# Designing an antibody against an acyl carrier protein

The target is an acyl carrier protein from Actinomycetes, or possibly one domain of it.

Target sequence: MGLGVPSRDEVAQQFERLLSGAVGRDVVDRWAGRFFVEDVDVADPVVWRALGRLYGIDLLDGPGGEYLHGLDQVAEWLSELRAGDGRL

Starting antibody Fv (heavy residues H:, light residues L:, each chain numbered sequentially; target residues unprefixed): VH: QVQLVQSGAEVKKPGASVKVSCKASGYIFTRFDINWVRQATGQGLEWMGGMDPDDGSTGYAQKFQGRVTMTTNTAISTAYMELSSLRSEDTAVYYCVRVIQLYPFRTQGNIFHPWGQGTLVTVSS VL: QSVLTQPPSASGTPGQRVTISCSGSSSNIENYYISWYQQLPGTAPKLLIYSNDERPSGVPDRFSGSKSGTSASLAIGGLQSEDEADYYCAAWSSDGSDGAVFGGGTRLTVL

Structure prediction before any mutation:
Amino acid sequence: MGLGVPSRDEVAQQFERLLSGAVGRDVVDRWAGRFFVEDVDVADPVVWRALGRLYGIDLLDGPGGEYLHGLDQVAEWLSELRAGDGRL
Amino acid sequence: QVQLVQSGAEVKKPGASVKVSCKASGYIFTRFDINWVRQATGQGLEWMGGMDPDDGSTGYAQKFQGRVTMTTNTAISTAYMELSSLRSEDTAVYYCVRVIQLYPFRTQGNIFHPWGQGTLVTVSS
Amino acid sequence: QSVLTQPPSASGTPGQRVTISCSGSSSNIENYYISWYQQLPGTAPKLLIYSNDERPSGVPDRFSGSKSGTSASLAIGGLQSEDEADYYCAAWSSDGSDGAVFGGGTRLTVL
Repeated sequence: MGLGVPSRDEVAQQFERLLSGAVGRDVVDRWAGRFFVEDVDVADPVVWRALGRLYGIDLLDGPGGEYLHGLDQVAEWLSELRAGDGRL
Repeated sequence: QVQLVQSGAEVKKPGASVKVSCKASGYIFTRFDINWVRQATGQGLEWMGGMDPDDGSTGYAQKFQGRVTMTTNTAISTAYMELSSLRSEDTAVYYCVRVIQLYPFRTQGNIFHPWGQGTLVTVSS
Repeated sequence: QSVLTQPPSASGTPGQRVTISCSGSSSNIENYYISWYQQLPGTAPKLLIYSNDERPSGVPDRFSGSKSGTSASLAIGGLQSEDEADYYCAAWSSDGSDGAVFGGGTRLTVL
């Protein structure tokens, strides 16, 4: 797990790996969560928003339910990260 | 360093109100919720509720509905908890605590870090 | 009722391993992550474990967490006198009032 501020490209790679199935959602959730718990100073609001979308990506919509956020939404979020759209 | 610093101890009569402040530093205040937890002497931790300083939304434990108000002043990175109609059983240490959410834009956090130093509120007749 | 149940006390001698249980239900422990807190005498609680088994920086690796079904466990290996404290589990509860819940706390005594 990295200790420094992740680059936009590093965060984008996590989204890409989720979409391809190369990593599980629980792995990405734990990776993203470290930046929140360790108070990493992520000044770039686009990167911060993207990290927040990955933190909790493994949550279910109720017991036995589907993931709270499907892969179509993950793809949309990756597109937003690449376009630099972290505003509201 | 991320820090929550609370206002000093208070002594109140039954029926009065108390307002405890909690000043945050070392992080962007609107990024995380602030919750309040109290602890009576020799007792466990009791969740009172929380507030999202970004949009002002609140969620209170049912026990405190109608008696508690949680607010913020984002310009000075400060959260407030006001408890009214005080009773002797409200004597406790009141903590503010930042909540690390498992999922942004939800109030369902259970990672409480860091905690303020606590504020003793004594209600005596 | 969605109450997190902990033993009220636990004890051990220096160097031993102790565990503290936290029992809940499908409304909390089974479906939501667990966190653990240490409260030293006269101080505010401090985060020990988050997301069932993760340690924040600064927490020694002799503290560990686990979860199975509706139960969670905090383990403290290599027990030291400074571990004498109260320990609380916490989780979100979707039952009743929808809010965070704490276990009743476990007072650990180090002989």

All structures and binding outcomes here are computed, not measured.

## CDR-H3 and the light chain

Problem 1. H:Leu102 in CDR-H3 packs against Tyr55. Framework L:Tyr50 hydrogen-bonds to Arg34 and rests on Val37, while L:Ser57 in CDR-L2 hydrogen-bonds to Glu38. Do H:Leu102Met, L:Tyr50Asn and L:Ser57Ala leave binding better or worse than in the template, our best design so far?

Solution. Worse, by prediction. Methionine also reaches Gly56 and Leu59, but Arg34 loses its hydrogen bond and its salt bridge to L:Glu54, and alanine holds Glu38 by backbone alone. These polar losses probably outweigh the packing.

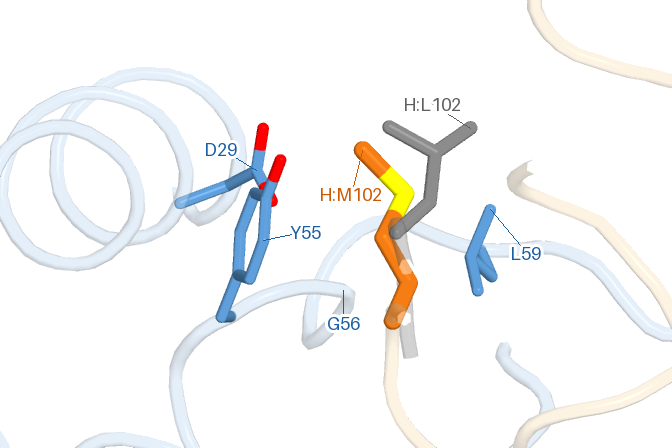
H:Leu102Met appears with Tyr55, Gly56 and Leu59, with the old side chain gray, the new one orange and the target blue. Dashes in these pictures mark polar contacts in a single prediction; the description keeps to bonds found in a majority of the models.

Problem 2. H:Tyr103 contacts Leu59, Leu68 and His69, hydrogen-bonding to the last. H:Pro104 has no steady partner, and L:Ser51 grazes Arg30. Do H:Tyr103Met, H:Pro104Leu and L:Ser51Tyr improve binding?

Solution. No, predicted binding drops. The variant cannot be placed confidently, so contacts offer no explanation.

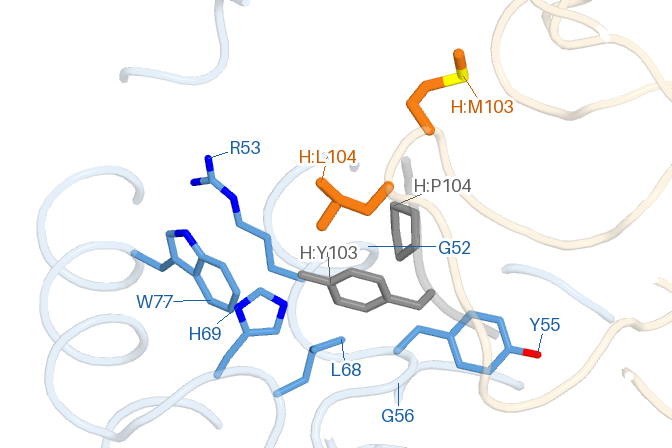
H:Tyr103Met and H:Pro104Leu are overlaid on the earlier pose near Tyr55, Leu68 and His69.

Problem 3. H:Arg106 lies against Leu59, and L:Tyr33 in CDR-L1 hydrogen-bonds to Asp29 and Asp58. Is a variant with H:Arg106Ile and L:Tyr33Lys worth pursuing?

Solution. Yes, it is predicted to bind better and becomes the template. Isoleucine packs against Leu68, and lysine forms salt bridges with both aspartates. Each plausibly suits its surroundings, one hydrophobic and one acidic, though the round cannot divide the credit.

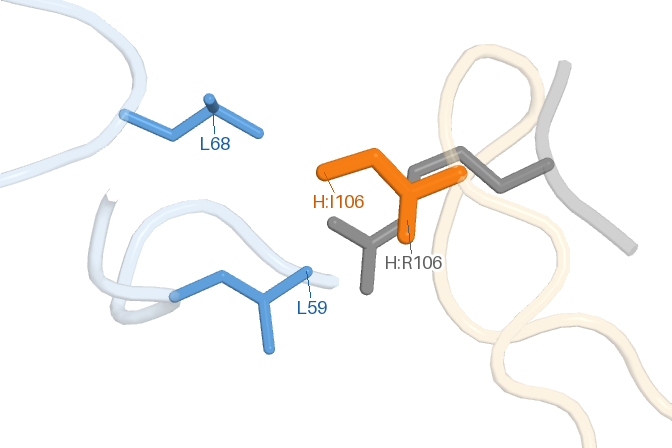
H:Arg106Ile is shown with Leu59 and Leu68.

## CDR-H1 and the other loops

Problem 4. H:Arg31 in CDR-H1 packs against Trp48 and hydrogen-bonds to the Val42 backbone. L:Arg55 bonds to Arg34 through its own backbone. Will H:Arg31Tyr and L:Arg55Tyr engage the target more strongly?

Solution. No, less strongly in the model. The Arg34 bond and Trp48 packing survive, but the Val42 bond goes, a likely cost. H:Pro104 replaces H:Ile106 against Leu68.

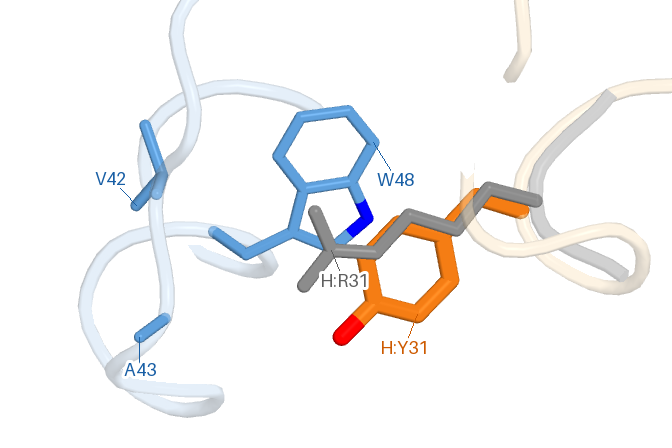
H:Arg31Tyr is drawn with Val42, Ala43 and Trp48.

Problem 5. H:Leu102 touches Tyr55, H:Tyr103 now touches Arg53 besides its earlier partners, and H:Gly109 has no steady contact. Do H:Leu102Phe, H:Tyr103Phe and H:Gly109Leu give the target a stronger partner?

Solution. No, a roughly equivalent one by prediction, so the template stays. H:Phe102 only brushes Tyr55 and H:Phe103 has no steady contact, but H:Leu109 packs against Tyr55, perhaps compensating.

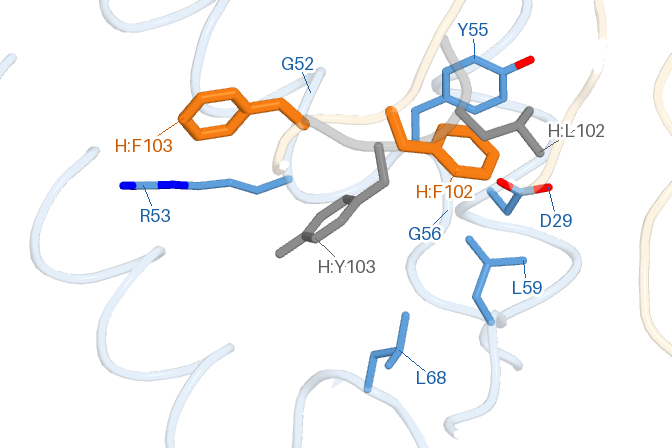
H:Tyr103Phe and H:Leu102Phe are shown near Arg53, Tyr55, Leu59 and Leu68.

Problem 6. H:Arg31 holds Val42 and Trp48, H:Ile106 meets Leu68, and L:Pro56 in CDR-L2 skims Arg34, Val37 and Glu38. Where does a variant with H:Arg31Tyr, H:Ile106Phe and L:Pro56Lys stand?

Solution. Behind the template in predicted binding. Lysine packs against Val37 and forms a salt bridge with Glu38, but the Val42 bond and the Leu68 contact disappear. The new charge pair apparently cannot offset the costs.

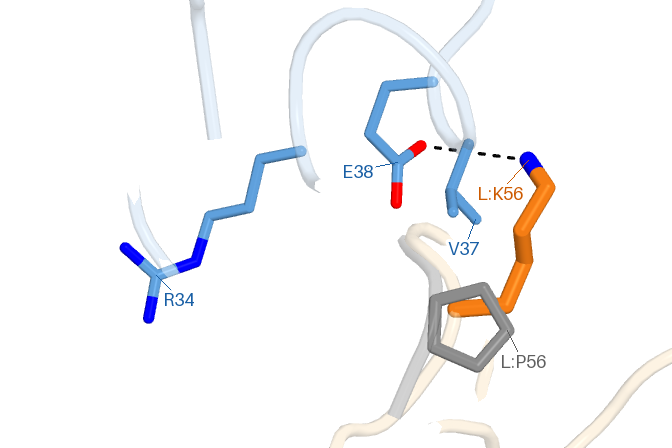
L:Pro56Lys appears beside Arg34, Val37 and Glu38.

Problem 7. H:Arg31 bonds to Val42, and L:Lys33 bridges Asp29 and Asp58. Do H:Arg31Leu and L:Lys33His leave binding better or worse?

Solution. Far worse, the model predicts, and no reliable pose emerges. Chemistry suggests why: leucine's side chain cannot hydrogen-bond, and mostly neutral histidine is a poor match for two carboxylates.

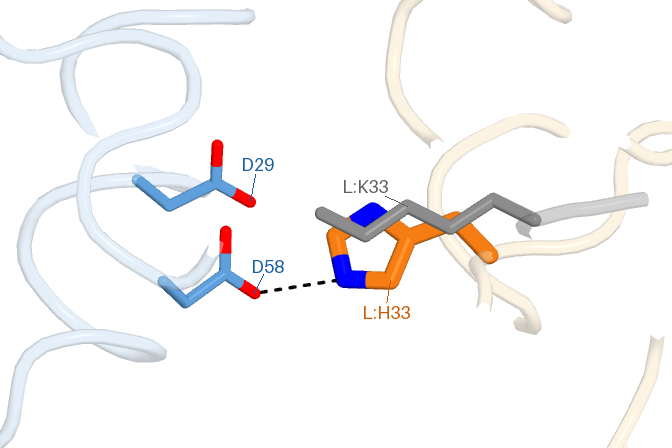
L:Lys33His is drawn with Asp29 and Asp58.

Problem 8. H:Arg31 contacts Val42 and Trp48, whereas H:Phe105 in CDR-H3 has no steady partner. Do H:Arg31Tyr and H:Phe105Thr raise binding?

Solution. No, computed binding falls sharply. Tyrosine keeps only Trp48, and threonine finds no partner. The missing Val42 bond may contribute, but contacts do not explain so large a drop.

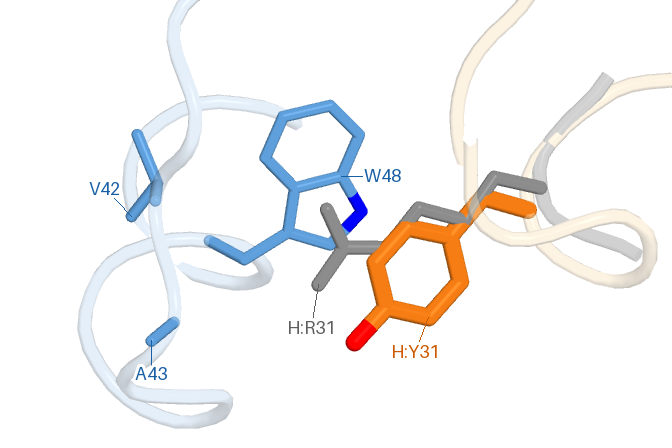
H:Arg31Tyr is shown near Val42, Ala43 and Trp48.

## Charged contacts and their neighbours

Problem 9. H:Arg98 in CDR-H3 forms a salt bridge with Asp39, as L:Asp53 in CDR-L2 does with Arg30. H:Pro104 lacks a steady contact. Is the H:Arg98Lys, H:Pro104Ile and L:Asp53Tyr variant worth pursuing?

Solution. No, it is expected to bind much worse, despite new contacts from H:Leu102 to Leu59 and H:His113 to Asp39. Lysine keeps its bridge and isoleucine grazes Gly52, but tyrosine offers Arg30 only a hydrogen bond. That lost charge pair is one suspect; replacing proline may also loosen the loop.

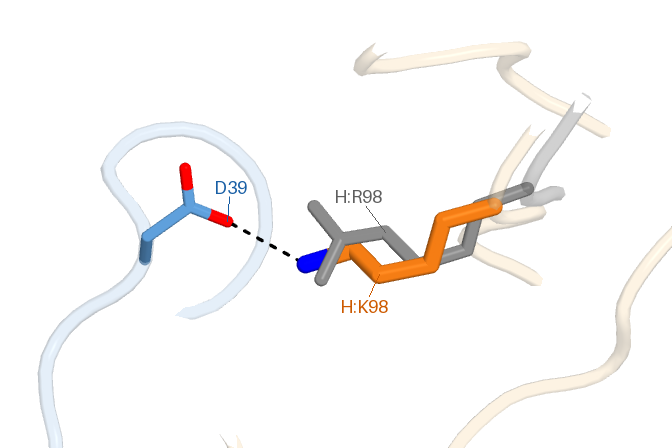
H:Arg98Lys appears with Asp39.

Problem 10. H:Arg31 bonds to Val42 and shares Trp48 with H:Phe32, which also packs against Phe36. Will H:Arg31His and H:Phe32Lys engage the target more strongly?

Solution. No, far less strongly by prediction, and the pose is uncertain. Histidine lacks arginine's reach, and lysine probably suits this aromatic patch poorly.

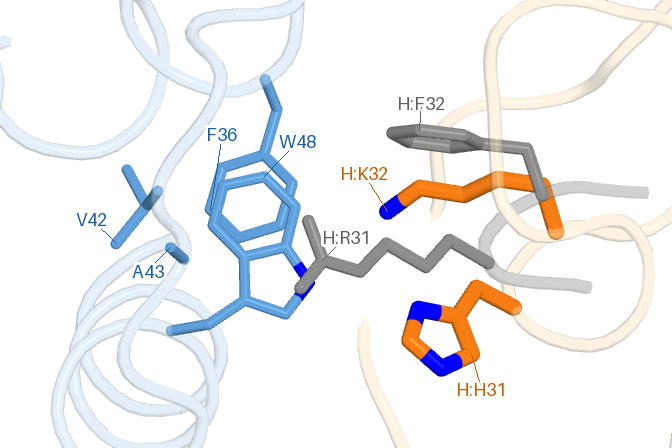
H:Arg31His and H:Phe32Lys are drawn with Phe36, Val42 and Trp48.

Problem 11. L:Lys33 pairs with Asp29 and Asp58, while L:Pro56 lightly touches Arg34, Val37 and Glu38. Do L:Lys33Tyr and L:Pro56Lys make a stronger partner?

Solution. No, a weaker one in the model. L:Lys56 again bridges to Glu38, but the restored tyrosine makes only a hydrogen bond to Asp58. This supports the inference that the aspartates favor a positive charge.

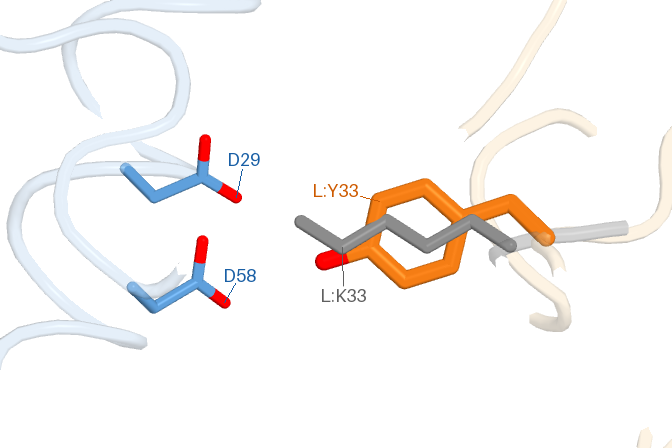
L:Lys33Tyr is shown beside Asp29 and Asp58.

Problem 12. H:Arg31 holds Val42 and Trp48, and L:Pro56 sits at the edge of Val37 and Glu38. Where do H:Arg31Tyr and L:Pro56Val put the design?

Solution. Far behind the template, by prediction. Valine packs against Val37, but the Val42 bond is lost, as is the side-chain bond from L:Ser57 to Glu38. Proline may help position that neighbouring serine.

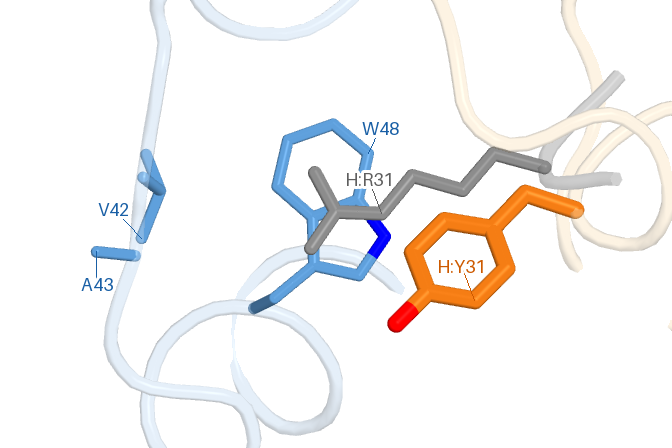
H:Arg31Tyr appears with Val42, Ala43 and Trp48.

## Around the tip of CDR-H3

Problem 13. H:Arg31 contacts Val42 and Trp48, and H:Tyr103 spans Arg53, Leu59, Leu68 and His69. Do H:Arg31Leu and H:Tyr103Val leave binding better or worse?

Solution. Much worse, as modelled, with no trustworthy pose. Neither new side chain can hydrogen-bond, which may matter, although round 5 tolerates losing the hydroxyl of H:Tyr103.

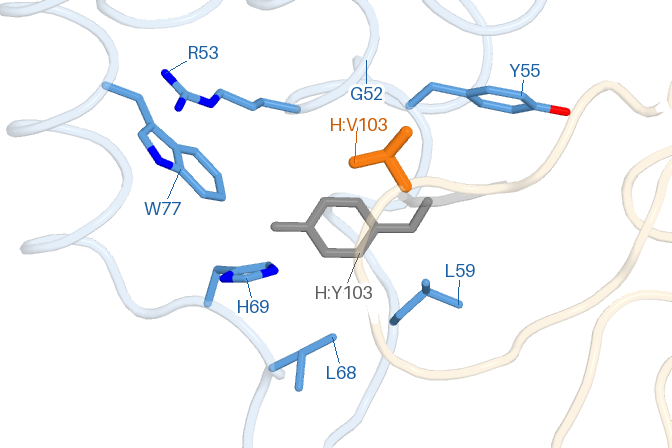
H:Tyr103Val is drawn near Arg53, Leu59, Leu68 and His69.

Problem 14. H:Arg98 pairs with Asp39, H:Tyr103 bonds to His69 among other contacts, and L:Pro56 grazes Glu38 and its neighbours. Do H:Arg98Lys, H:Tyr103His and L:Pro56Ala improve binding?

Solution. No, predicted binding drops steeply. The Asp39 bridge remains, but histidine touches only Gly56, alanine has no steady contact, and L:Ser57 loses both bonds to Glu38. Weakening two sites at once probably explains it.

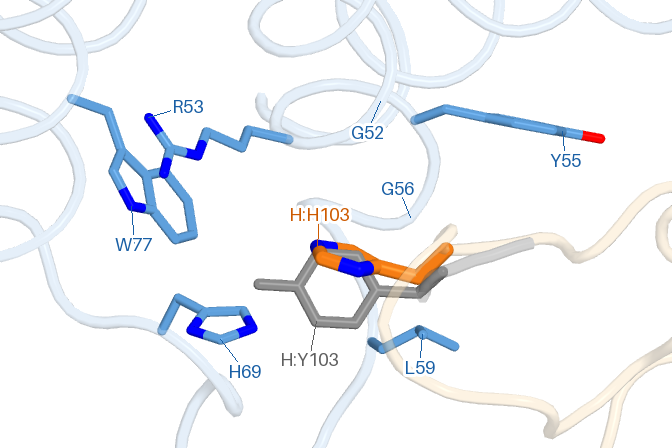
H:Tyr103His is shown near Arg53, Gly56, Leu59 and His69.

Problem 15. H:Leu102 packs against Tyr55, H:Phe105 has no steady partner, and L:Asn31 in CDR-L1 touches Pro63. Is the H:Leu102Ala, H:Phe105Tyr and L:Asn31Ile variant worth pursuing?

Solution. Yes, it is predicted to bind better and becomes the template. Alanine still meets Tyr55, tyrosine gains His69 and isoleucine packs against Pro63, although H:Ile106 leaves Leu68. The new aromatic contact and a more hydrophobic partner for Pro63 may both help; no mutation is tested alone.

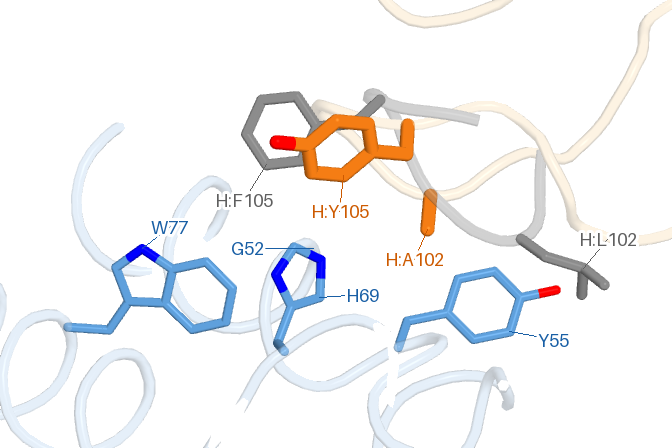
H:Phe105Tyr and H:Leu102Ala appear with Tyr55, His69 and Trp77.

## What the target wants

The best design carries H:Leu102Ala, H:Phe105Tyr, H:Arg106Ile, L:Asn31Ile and L:Tyr33Lys. It is predicted to bind far better than the start, with a moderately confident interface.

Its sequence: VH: QVQLVQSGAEVKKPGASVKVSCKASGYIFTRFDINWVRQATGQGLEWMGGMDPDDGSTGYAQKFQGRVTMTTNTAISTAYMELSSLRSEDTAVYYCVRVIQAYPYITQGNIFHPWGQGTLVTVSS VL: QSVLTQPPSASGTPGQRVTISCSGSSSNIEIYKISWYQQLPGTAPKLLIYSNDERPSGVPDRFSGSKSGTSASLAIGGLQSEDEADYYCAAWSSDGSDGAVFGGGTRLTVL

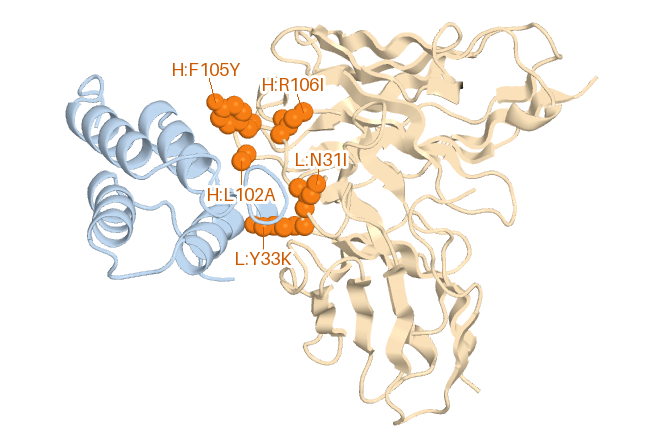
The final complex shows the target in pale blue, the binder in pale orange and the changed side chains as orange spheres.

The predictions favor matched charges: L:Lys33 for Asp29 and Asp58, H:Arg98 for Asp39, and L:Asp53 and L:Glu54 for Arg30 and Arg34. They also favor keeping the hydrogen bonds from H:Arg31 to Val42, L:Tyr50 to Arg34 and L:Ser57 to Glu38.

For packing, they favor aromatic H:Phe32 against Phe36 and Trp48, H:Tyr105 against His69, and hydrophobic L:Ile31 against Pro63. Alanine suffices at H:102. H:Tyr103 makes no steady contact in the final model, yet only variants with tyrosine or phenylalanine there hold their ground.

The predictions discourage trading salt bridges or hydrogen bonds for extra packing, and replacing H:Arg31 or L:Pro56, since every such variant falls behind. Because mutations always come in groups, these preferences remain inferences.